# Minibinder substitutions at the interface with an acyl-homoserine-lactone synthase

The starting design was a 63-residue minibinder that laid a short strand alongside a strand of its target, the acyl-homoserine-lactone synthase of *Aliivibrio fischeri*. All structures and binding outcomes here are predictions, with no measurements behind them.

Target sequence: MAVMIKKSDFLGIPSEEYRGILSLRYQVFKRRLEWDLVSEDNLESDEYDNSNAEYIYACDDAEEVNGCWRLLPTTGDYMLKTVFPELLGDQVAPRDPNIVELSRFAVGKNSSKINNSASEITMKLFQAIYKHAVSQGITEYVTVTSIAIERFLKRIKVPCHRIGDKEIHLLGNTRSVVLSMPINDQFRKAVSN

Starting binder: MSFFFPFQFYFYFDEDDEDDSEEGKKNKELGRLFRRAIKEDSEDDLYLFAKLFFGDNIEIVEE

Modelled complex:
């Protein structure tokens, strides 16, 4: 059985699918990375899981979630603006209906119970945010992430470049930057193959 | 007040997975490579991770 890519906003997402997203995030971010996050019932959520959030996720027949993205509009509160403003230097945080923040990308390990590999789910999720952006008029995504993920994006040809003060910041123990991921032909080609 | 979440992108691979099948061995190696790529900022380990992760399905850019 193949996974399906789904899109839901916070208010409309089915309860079991929402809990599946938070369970995957708990396994990835709280349990494996030893972050000091608020957690209930082995579920990871934060204050940005609210009525402004949208989710794009891979869901199987048993309503288990095997991969996810969280999307936050830059017209409200989002993590670069309110948690990591130091990465902006003297620049003002983007506030634009055509710019959306990505956070909480997570993909589960390979499993014989799932027909799609983790790498297939990953590329389906990148294709899904590209298609979502085209349909909504989004011109770029922004994200705060590690320099390892910056390298990962470049190796799979997903377009990205540093914004803000463009410096590497040590956030916790992770060397981090702010990236813009423009919605363009390079992105389309990277996720079409 | 613990709102520092520096890892916004991550792949869940358990280095300590007890699954000794070929799939479990692959998951463990992927976990090892990705952890080193993150923790040590290793371009070589990230390249090897991407090659193992995608196999022949996606062209991985070499530097």
């Amino acid at each position: 059985m193949a996974v399906m890519i789904k899109k839901s906003d916070f208010l409309g997402i089915p309860s079991e699918e929402y809990r599946g997203i938070l369970s995957l995030r708990y396994q990835v971010f709280k349990r494996r990375l030893e972050w000091d996050l608020v957690s209930e019932d082995n579920l990871e959520s934060d204050e940005y899981d609210n009525s402004n959030a949208e989710y794009i996720y891979a869901c199987d027949d048993a309503e288990e979630v095997n991969g996810c993205w969280r999307l936050l509009p830059t017209t409200g509160d989002y993590m670069l603006k309110t948690v990591f403003p130091e990465l902006l230097g003297d620049q003002v945080a983007p506030r634009d209906p055509n710019i959306v923040e990505l956070s909480r990308f997570a993909v589960g390990k390979n499993s014989s119970k799932i027909n799609n590999s983790a790498s297939e789910i990953t590329m389906k999720l990148f294709q899904a945010i590209y298609k979502h952006a085209v349909s909504q008029g989004i011109t770029e995504y922004v994200t705060v992430t590690s320099i390892a993920i910056e390298r990962f994006l470049k190796r799979i040809k997903v377009p990205c470049h540093r914004i803000g003060d463009k410096e590497i910041h040590l956030l916790g123990n992770t060397r981090s930057v702010v990236l813009s991921m423009p919605i363009n032909d390079q992105f389309r080609k990277a996720v079409s193959n | 007040m613990s709102f520092f979440f520096p890892f916004q992108f991550y792949f869940y691979f358990d280095e300590d997975d007890e699954d000794d099948s070929e799939e479990g061995k692959k998951n463990k190696e992927l976990g090892r490579l990705f952890r080193r790529a993150i923790k040590e900022d290793s371009e070589d380990d990230l390249y090897l991770f991407a090659k193992l992760f995608f196999g022949d399905n996606i062209e991985i850019v070499e530097e």

Binder residues Gln8, Tyr10 and Tyr12 formed backbone hydrogen bonds along target residues 104–109, while the binder's Phe9 and Phe11 faced a largely hydrophobic surface. The binder's helices rested against the target helices bearing Ser119 and Phe152.

Each step modified the incumbent, the best design so far, and its substitutions were carried forward only where stated. Substituted residues always belong to the binder, and their contact partners to the target.

## The paired strand and the terminal loops

Step 1 combined Phe9→Met and Phe11→Ile. Both rings had touched target Phe105, with Phe9 also reaching Trp69 and Ile149, and Phe11 reaching Val107 and Phe152. The variant was a poorer predicted binder. It could not be placed reliably on the target, so its contacts are unknown. Removing both rings may have left the strand poorly anchored.

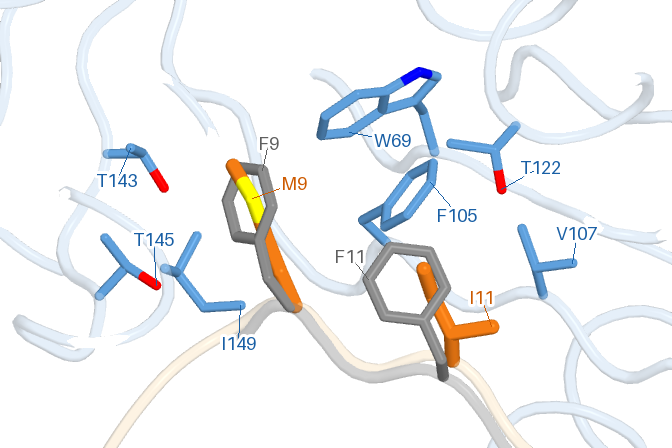
Phe9→Met and Phe11→Ile near target Trp69, Phe105 and Val107, with old side chains gray, new ones orange and target residues blue. Only one of the repeated predictions is pictured each time, with dashes for its possible hydrogen bonds; the text follows the consensus of the predictions, so the two can differ.

Step 2 made the loop substitutions Phe5→Leu and Gln8→Asn. Phe5 had rested on target Trp35, and Gln8 had hydrogen-bonded to Arg104 and Phe105. Predicted binding was about the same. Asn8 kept only the backbone bond to Phe105, but Leu5 met Leu171 and Thr174 and bonded to Arg104 through its own backbone, perhaps compensating.

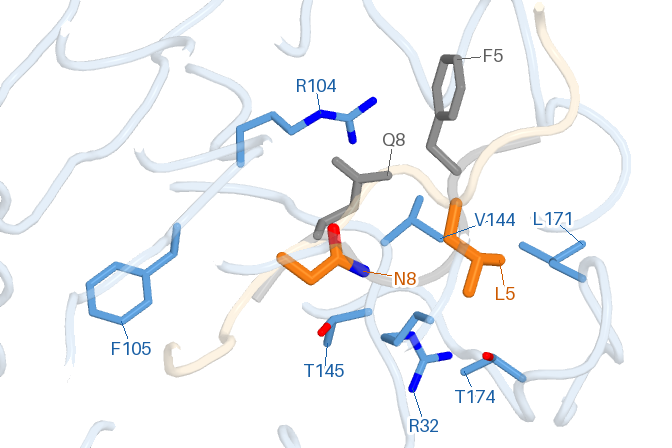
Gln8→Asn and Phe5→Leu beside target Arg104, Phe105, Leu171 and Thr174.

In step 3, Phe3→Tyr added a hydroxyl to a loop residue with no lasting target contact. The substitution was predicted to be harmless. Tyr3 lay against Trp35, Asp36 and Leu37 without evident benefit, suggesting that extra contact with this target loop counted for little.

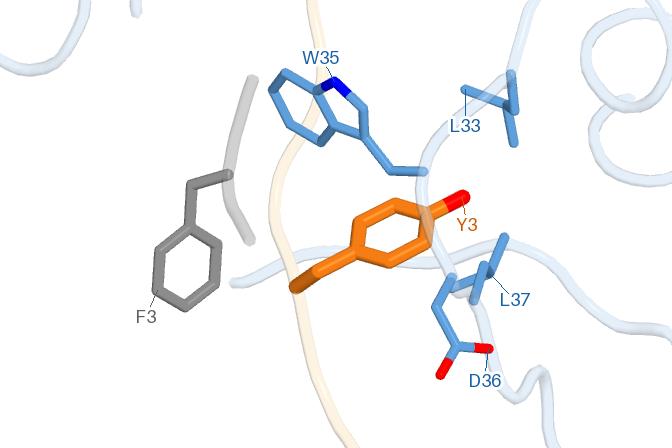
Phe3→Tyr near target Trp35, Asp36 and Leu37, with the old binder laid onto the new pose.

Step 4 paired Ser2→His with Asn57→Gln. Ser2 had hydrogen-bonded to target Asp36, whereas Asn57 had only grazed Asn193. This design was expected to be a stronger binder and became the incumbent. His2 touched Val38, and Gln57 lay against Ser119 and Glu120, hydrogen-bonding to the serine's backbone and side chain. The longer amide's reach plausibly helped, although the pairing left the credit uncertain.

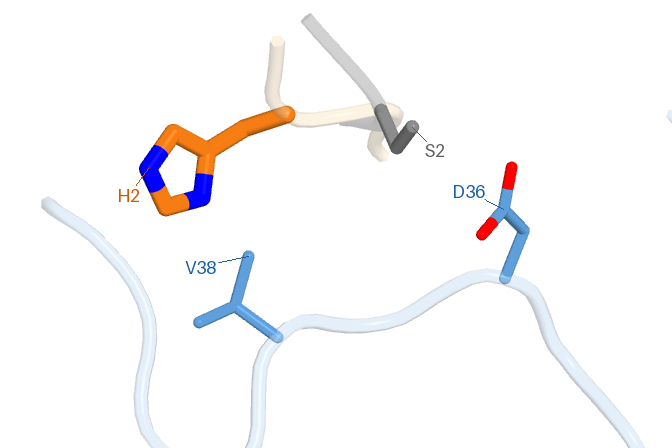
Ser2→His beside target Asp36 and Val38.

Step 5 brought together Gln8→Asn and Phe9→Met. Gln8 had bonded to target Arg104 and Phe105, and Phe9 had sat among Trp69, Phe105, Phe126 and Ile149. The result was a comparable predicted binder. Asn8 maintained the backbone pairing and added a bond to the Val144 backbone, while Met9 exchanged Phe126 for Leu153. Flexible, nonpolar methionine apparently suited this pocket.

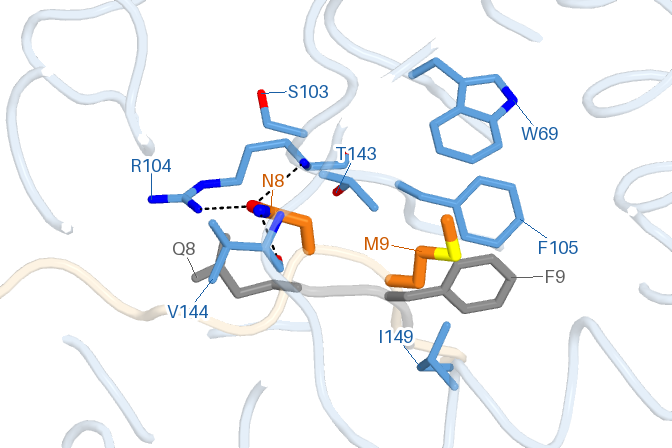
Gln8→Asn and Phe9→Met among target Trp69, Arg104, Phe105 and Val144.

## The helices, the strand and the connecting loop

In step 6, Ala37→Ile enlarged a first-helix residue that had just brushed target Ala148. The substitution was predicted to be harmful. Ile37 made fuller contact with Ala148, but binder Tyr10 lost its backbone bond to target Val107. The branched side chain may have shifted the binder enough to disturb the strand pairing.

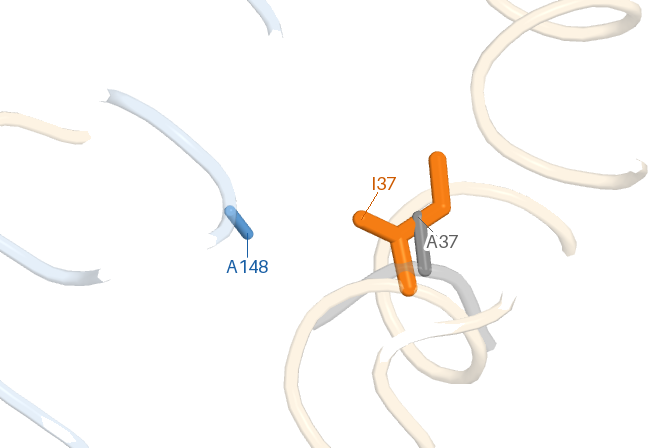
Ala37→Ile opposite target Ala148.

Step 7 introduced Asp14→Glu and Lys39→Gln. Loop residue Asp14 had formed a salt bridge with target Arg32, and helical Lys39 had scarcely reached Arg175. Expected binding changed little. Glu14 touched Asn110 instead, Gln39 had no stable partner, and binder Asp17 lost its salt bridge to target Lys109. Neither bridge therefore seemed essential.

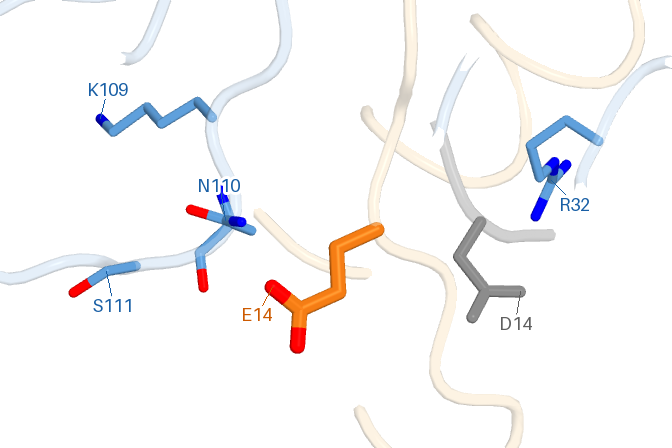
Asp14→Glu near target Arg32, Lys109 and Asn110.

Step 8 coupled Phe9→Met, in the pocket lined by target Trp69 and Phe105, with Asp17→Ser, at the bridge to Lys109. The variant was expected to be a weaker binder. Met9 traded Trp69 for Phe152, Ser17 held no regular contact, and binder Gln8 and Tyr10 lost their backbone bonds to Phe105. Looser strand pairing may have contributed, but neither substitution could be blamed alone.

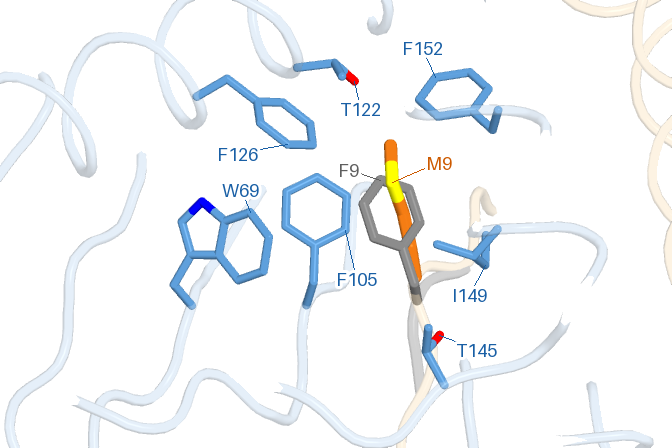
Phe9→Met among target Trp69, Phe105, Phe126 and Phe152.

Step 9 placed Ala50→Met in the second helix, where alanine had made no consistent target contact. The substitution was predicted to be helpful and was carried forward. Met50 reached Phe152 and Arg155. Its long nonpolar side chain probably filled space beside the aromatic ring and the arginine's aliphatic stem that a methyl group could not.

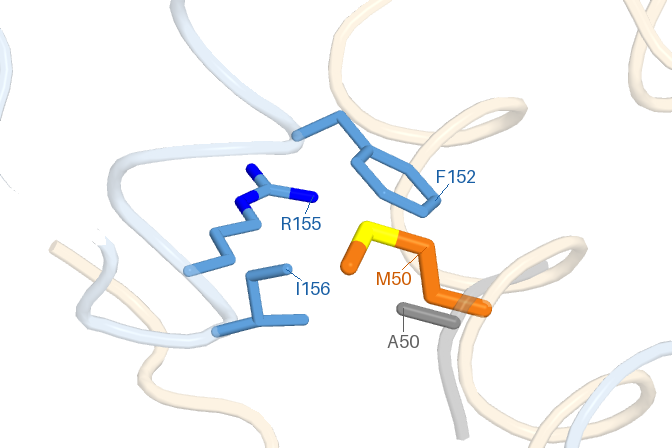
Ala50→Met beside target Phe152, Arg155 and Ile156.

## The strand and its approach

Step 10 combined Pro6→Gly and Gln8→Asn. Pro6 had leaned on target Leu171, and Gln8 had touched Met79 and Ser103 while bonding to Arg104 and Phe105. The pair was predicted to be harmless. Gly6 made only glancing contacts, but Asn8 retained the backbone pairing, which may have sufficed to hold the more flexible loop.

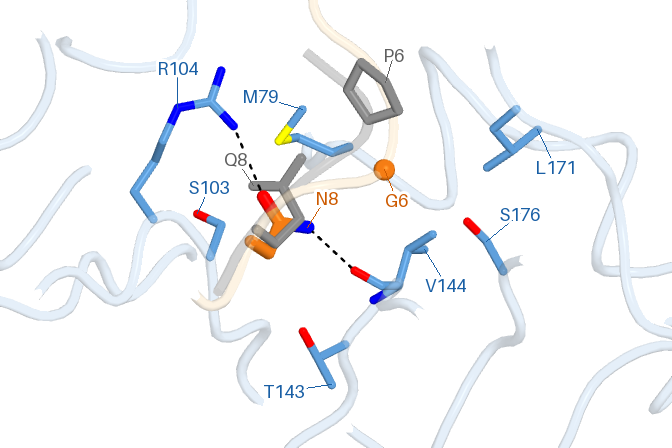
Gln8→Asn and Pro6→Gly near target Ser103, Arg104, Val144 and Leu171.

Step 11 made Phe9→Met alone, replacing a ring that had touched target Trp69, Phe105, Phe126, Ile149 and Phe152. Predicted binding stayed roughly level. Met9 kept all these partners except Phe152, apparently filling the pocket adequately. Although the incumbent had changed, this suggested that the losses in steps 1 and 8 arose from Phe11→Ile and Asp17→Ser, or from combining each with Met9.

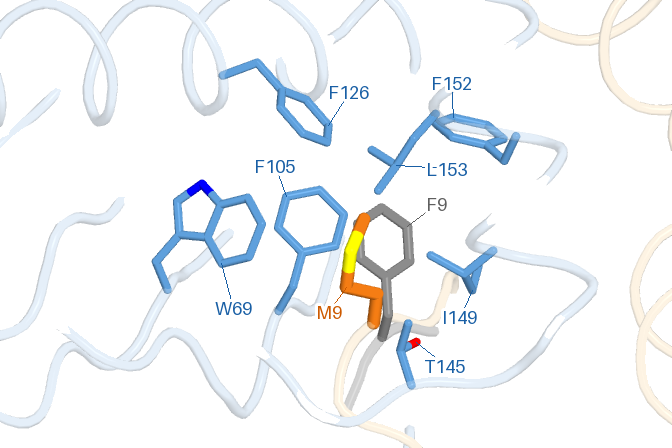
Phe9→Met surrounded by target Trp69, Phe105, Phe126 and Ile149.

Step 12 altered the strand with Tyr10→Phe and Phe11→Tyr. Tyr10 had contacted target Val28 and Phe29, and Phe11 had nestled among Phe105, Val107, Thr122 and Phe152. The design was expected to bind about as well as the incumbent. Phe10 touched Val28 and Arg32, while Tyr11 moved to Lys109 and Ala118 and bonded to the Asn110 backbone. That polar contact may have offset the lost hydrophobic packing.

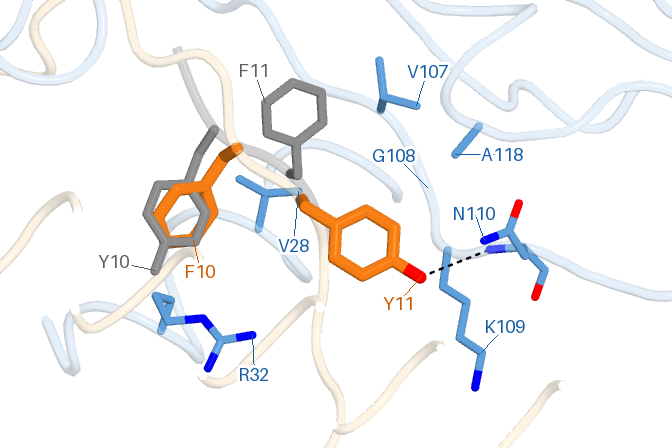
Tyr10→Phe and Phe11→Tyr near target Val28, Arg32, Asn110 and Ala118.

## The loops at either end

Step 13 introduced Phe4→Tyr and Phe7→Glu. Phe4 had touched target Val83, and Phe7 had lain against Phe29, Leu33 and Thr174. A better predicted binder resulted, and it became the incumbent. Tyr4 kept Val83, added Tyr48 and hydrogen-bonded to Glu47. Glu7 formed a salt bridge with Arg32 and a hydrogen bond with Thr174. Together they likely engaged polar groups to which phenylalanine could offer no such bonds.

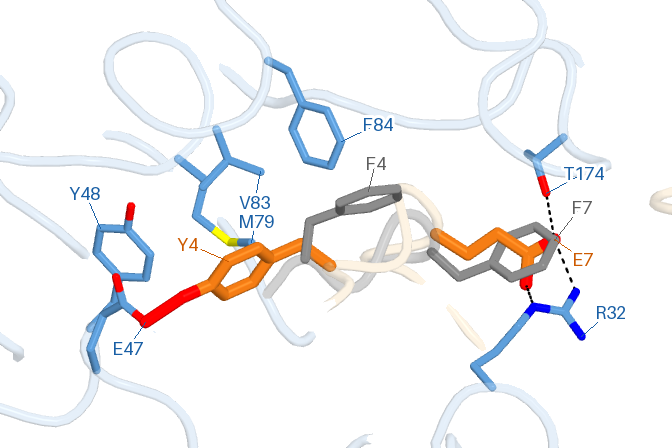
Phe7→Glu and Phe4→Tyr with target Arg32, Glu47, Tyr48 and Thr174.

Step 14 made Tyr4→Phe and Gln57→Asn, at residues that had hydrogen-bonded to target Glu47 and Ser119, respectively. These reversions were predicted to be harmless. Phe4 lost its hydrogen bond but extended its packing to Asp46 and Met79, and Asn57 fell out of regular contact. Neither residue's hydrogen bonds thus appeared indispensable, which cautioned against crediting them with the earlier gains.

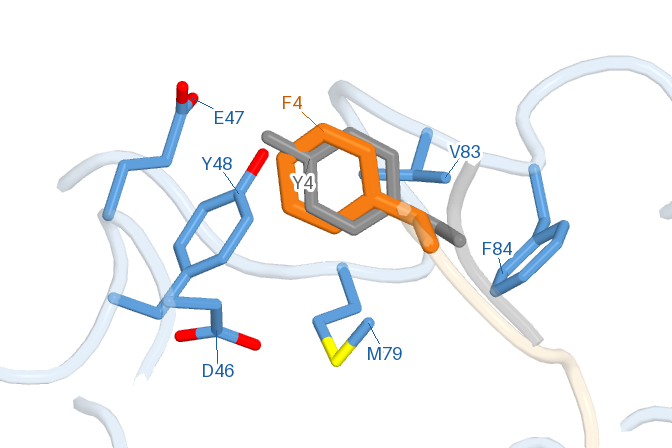
Tyr4→Phe among target Asp46, Glu47, Tyr48, Met79 and Val83.

Step 15 joined Phe5→Leu with Glu63→Asp. Phe5 had contacted target Phe29, Leu33 and Arg104, while Glu63 had skimmed Arg151 and Arg155. The variant was neither a clearly better nor a clearly poorer predicted binder. Leu5 met Phe29 and Arg32, probably preserving enough nonpolar contact, and Asp63 remained at the fringe near Arg155.

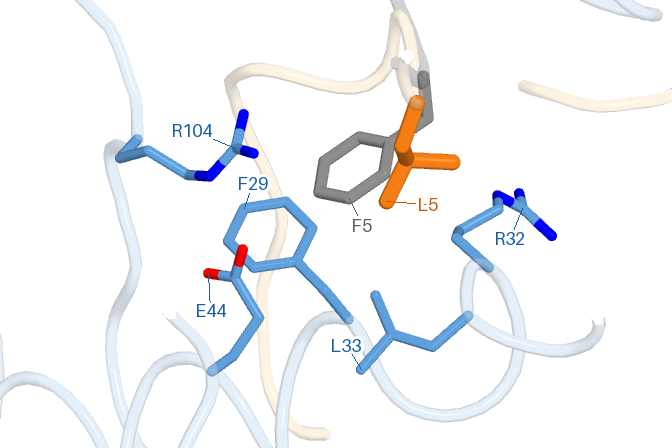
Phe5→Leu near target Phe29, Arg32, Leu33 and Arg104.

Step 16 combined His2→Asp and Phe5→Ala. His2 had lightly touched target Glu47, and Phe5 had rested on Phe29, Leu33 and Arg104. Expected binding was essentially unchanged. Asp2 met Val38, Ala5 met Trp35, and binder Tyr4 shifted toward target Leu171 and Gly172. The loop seemed able to rearrange around the missing ring.

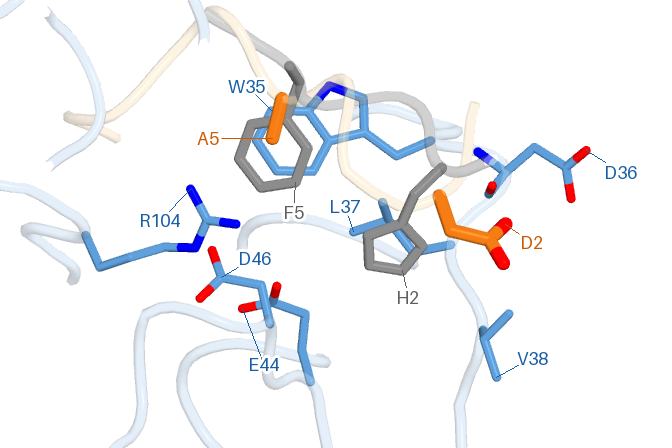
Phe5→Ala and His2→Asp near target Trp35, Val38 and Arg104.

## The interface as a whole

The best design came from step 13 and carried Ser2→His, Phe4→Tyr, Phe7→Glu, Ala50→Met and Asn57→Gln. It was a far better predicted binder than the starting design, and its interface was modelled with confidence.

Final binder: MHFYFPEQFYFYFDEDDEDDSEEGKKNKELGRLFRRAIKEDSEDDLYLFMKLFFGDQIEIVEE

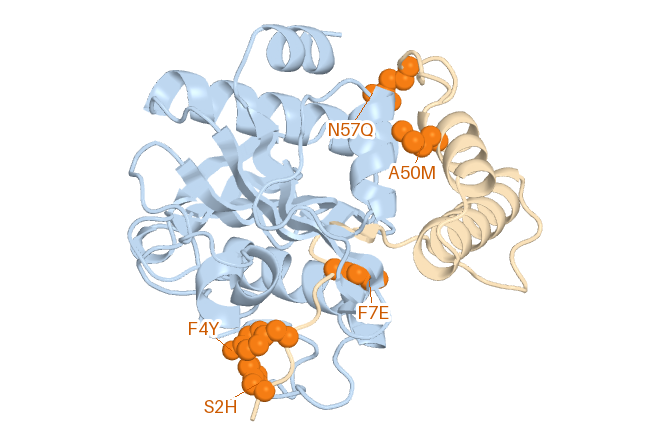
The final complex, with the target pale blue, the binder pale orange and the side chains that differ from the start as orange spheres.

The predictions favored keeping binder residues 8–12 paired with the target backbone from Arg104 to Val107. Position 8 accepted either amide side chain, position 9 phenylalanine or methionine, and positions 10 and 11 phenylalanine or tyrosine. On the second helix, nonpolar Leu46, Met50, Phe53 and Phe54 covered the target helices, and methionine at 50 was the only gain traced to a single substitution.

Polar partners for target Arg32, Glu47 and Ser119, supplied by binder positions 7, 4 and 57, accompanied the other gains, although the latter two could be reverted together. Positions 2, 3 and 5 were permissive. The predictions disfavored branched isoleucine at 37 and, alongside methionine at 9, either isoleucine at 11 or serine at 17.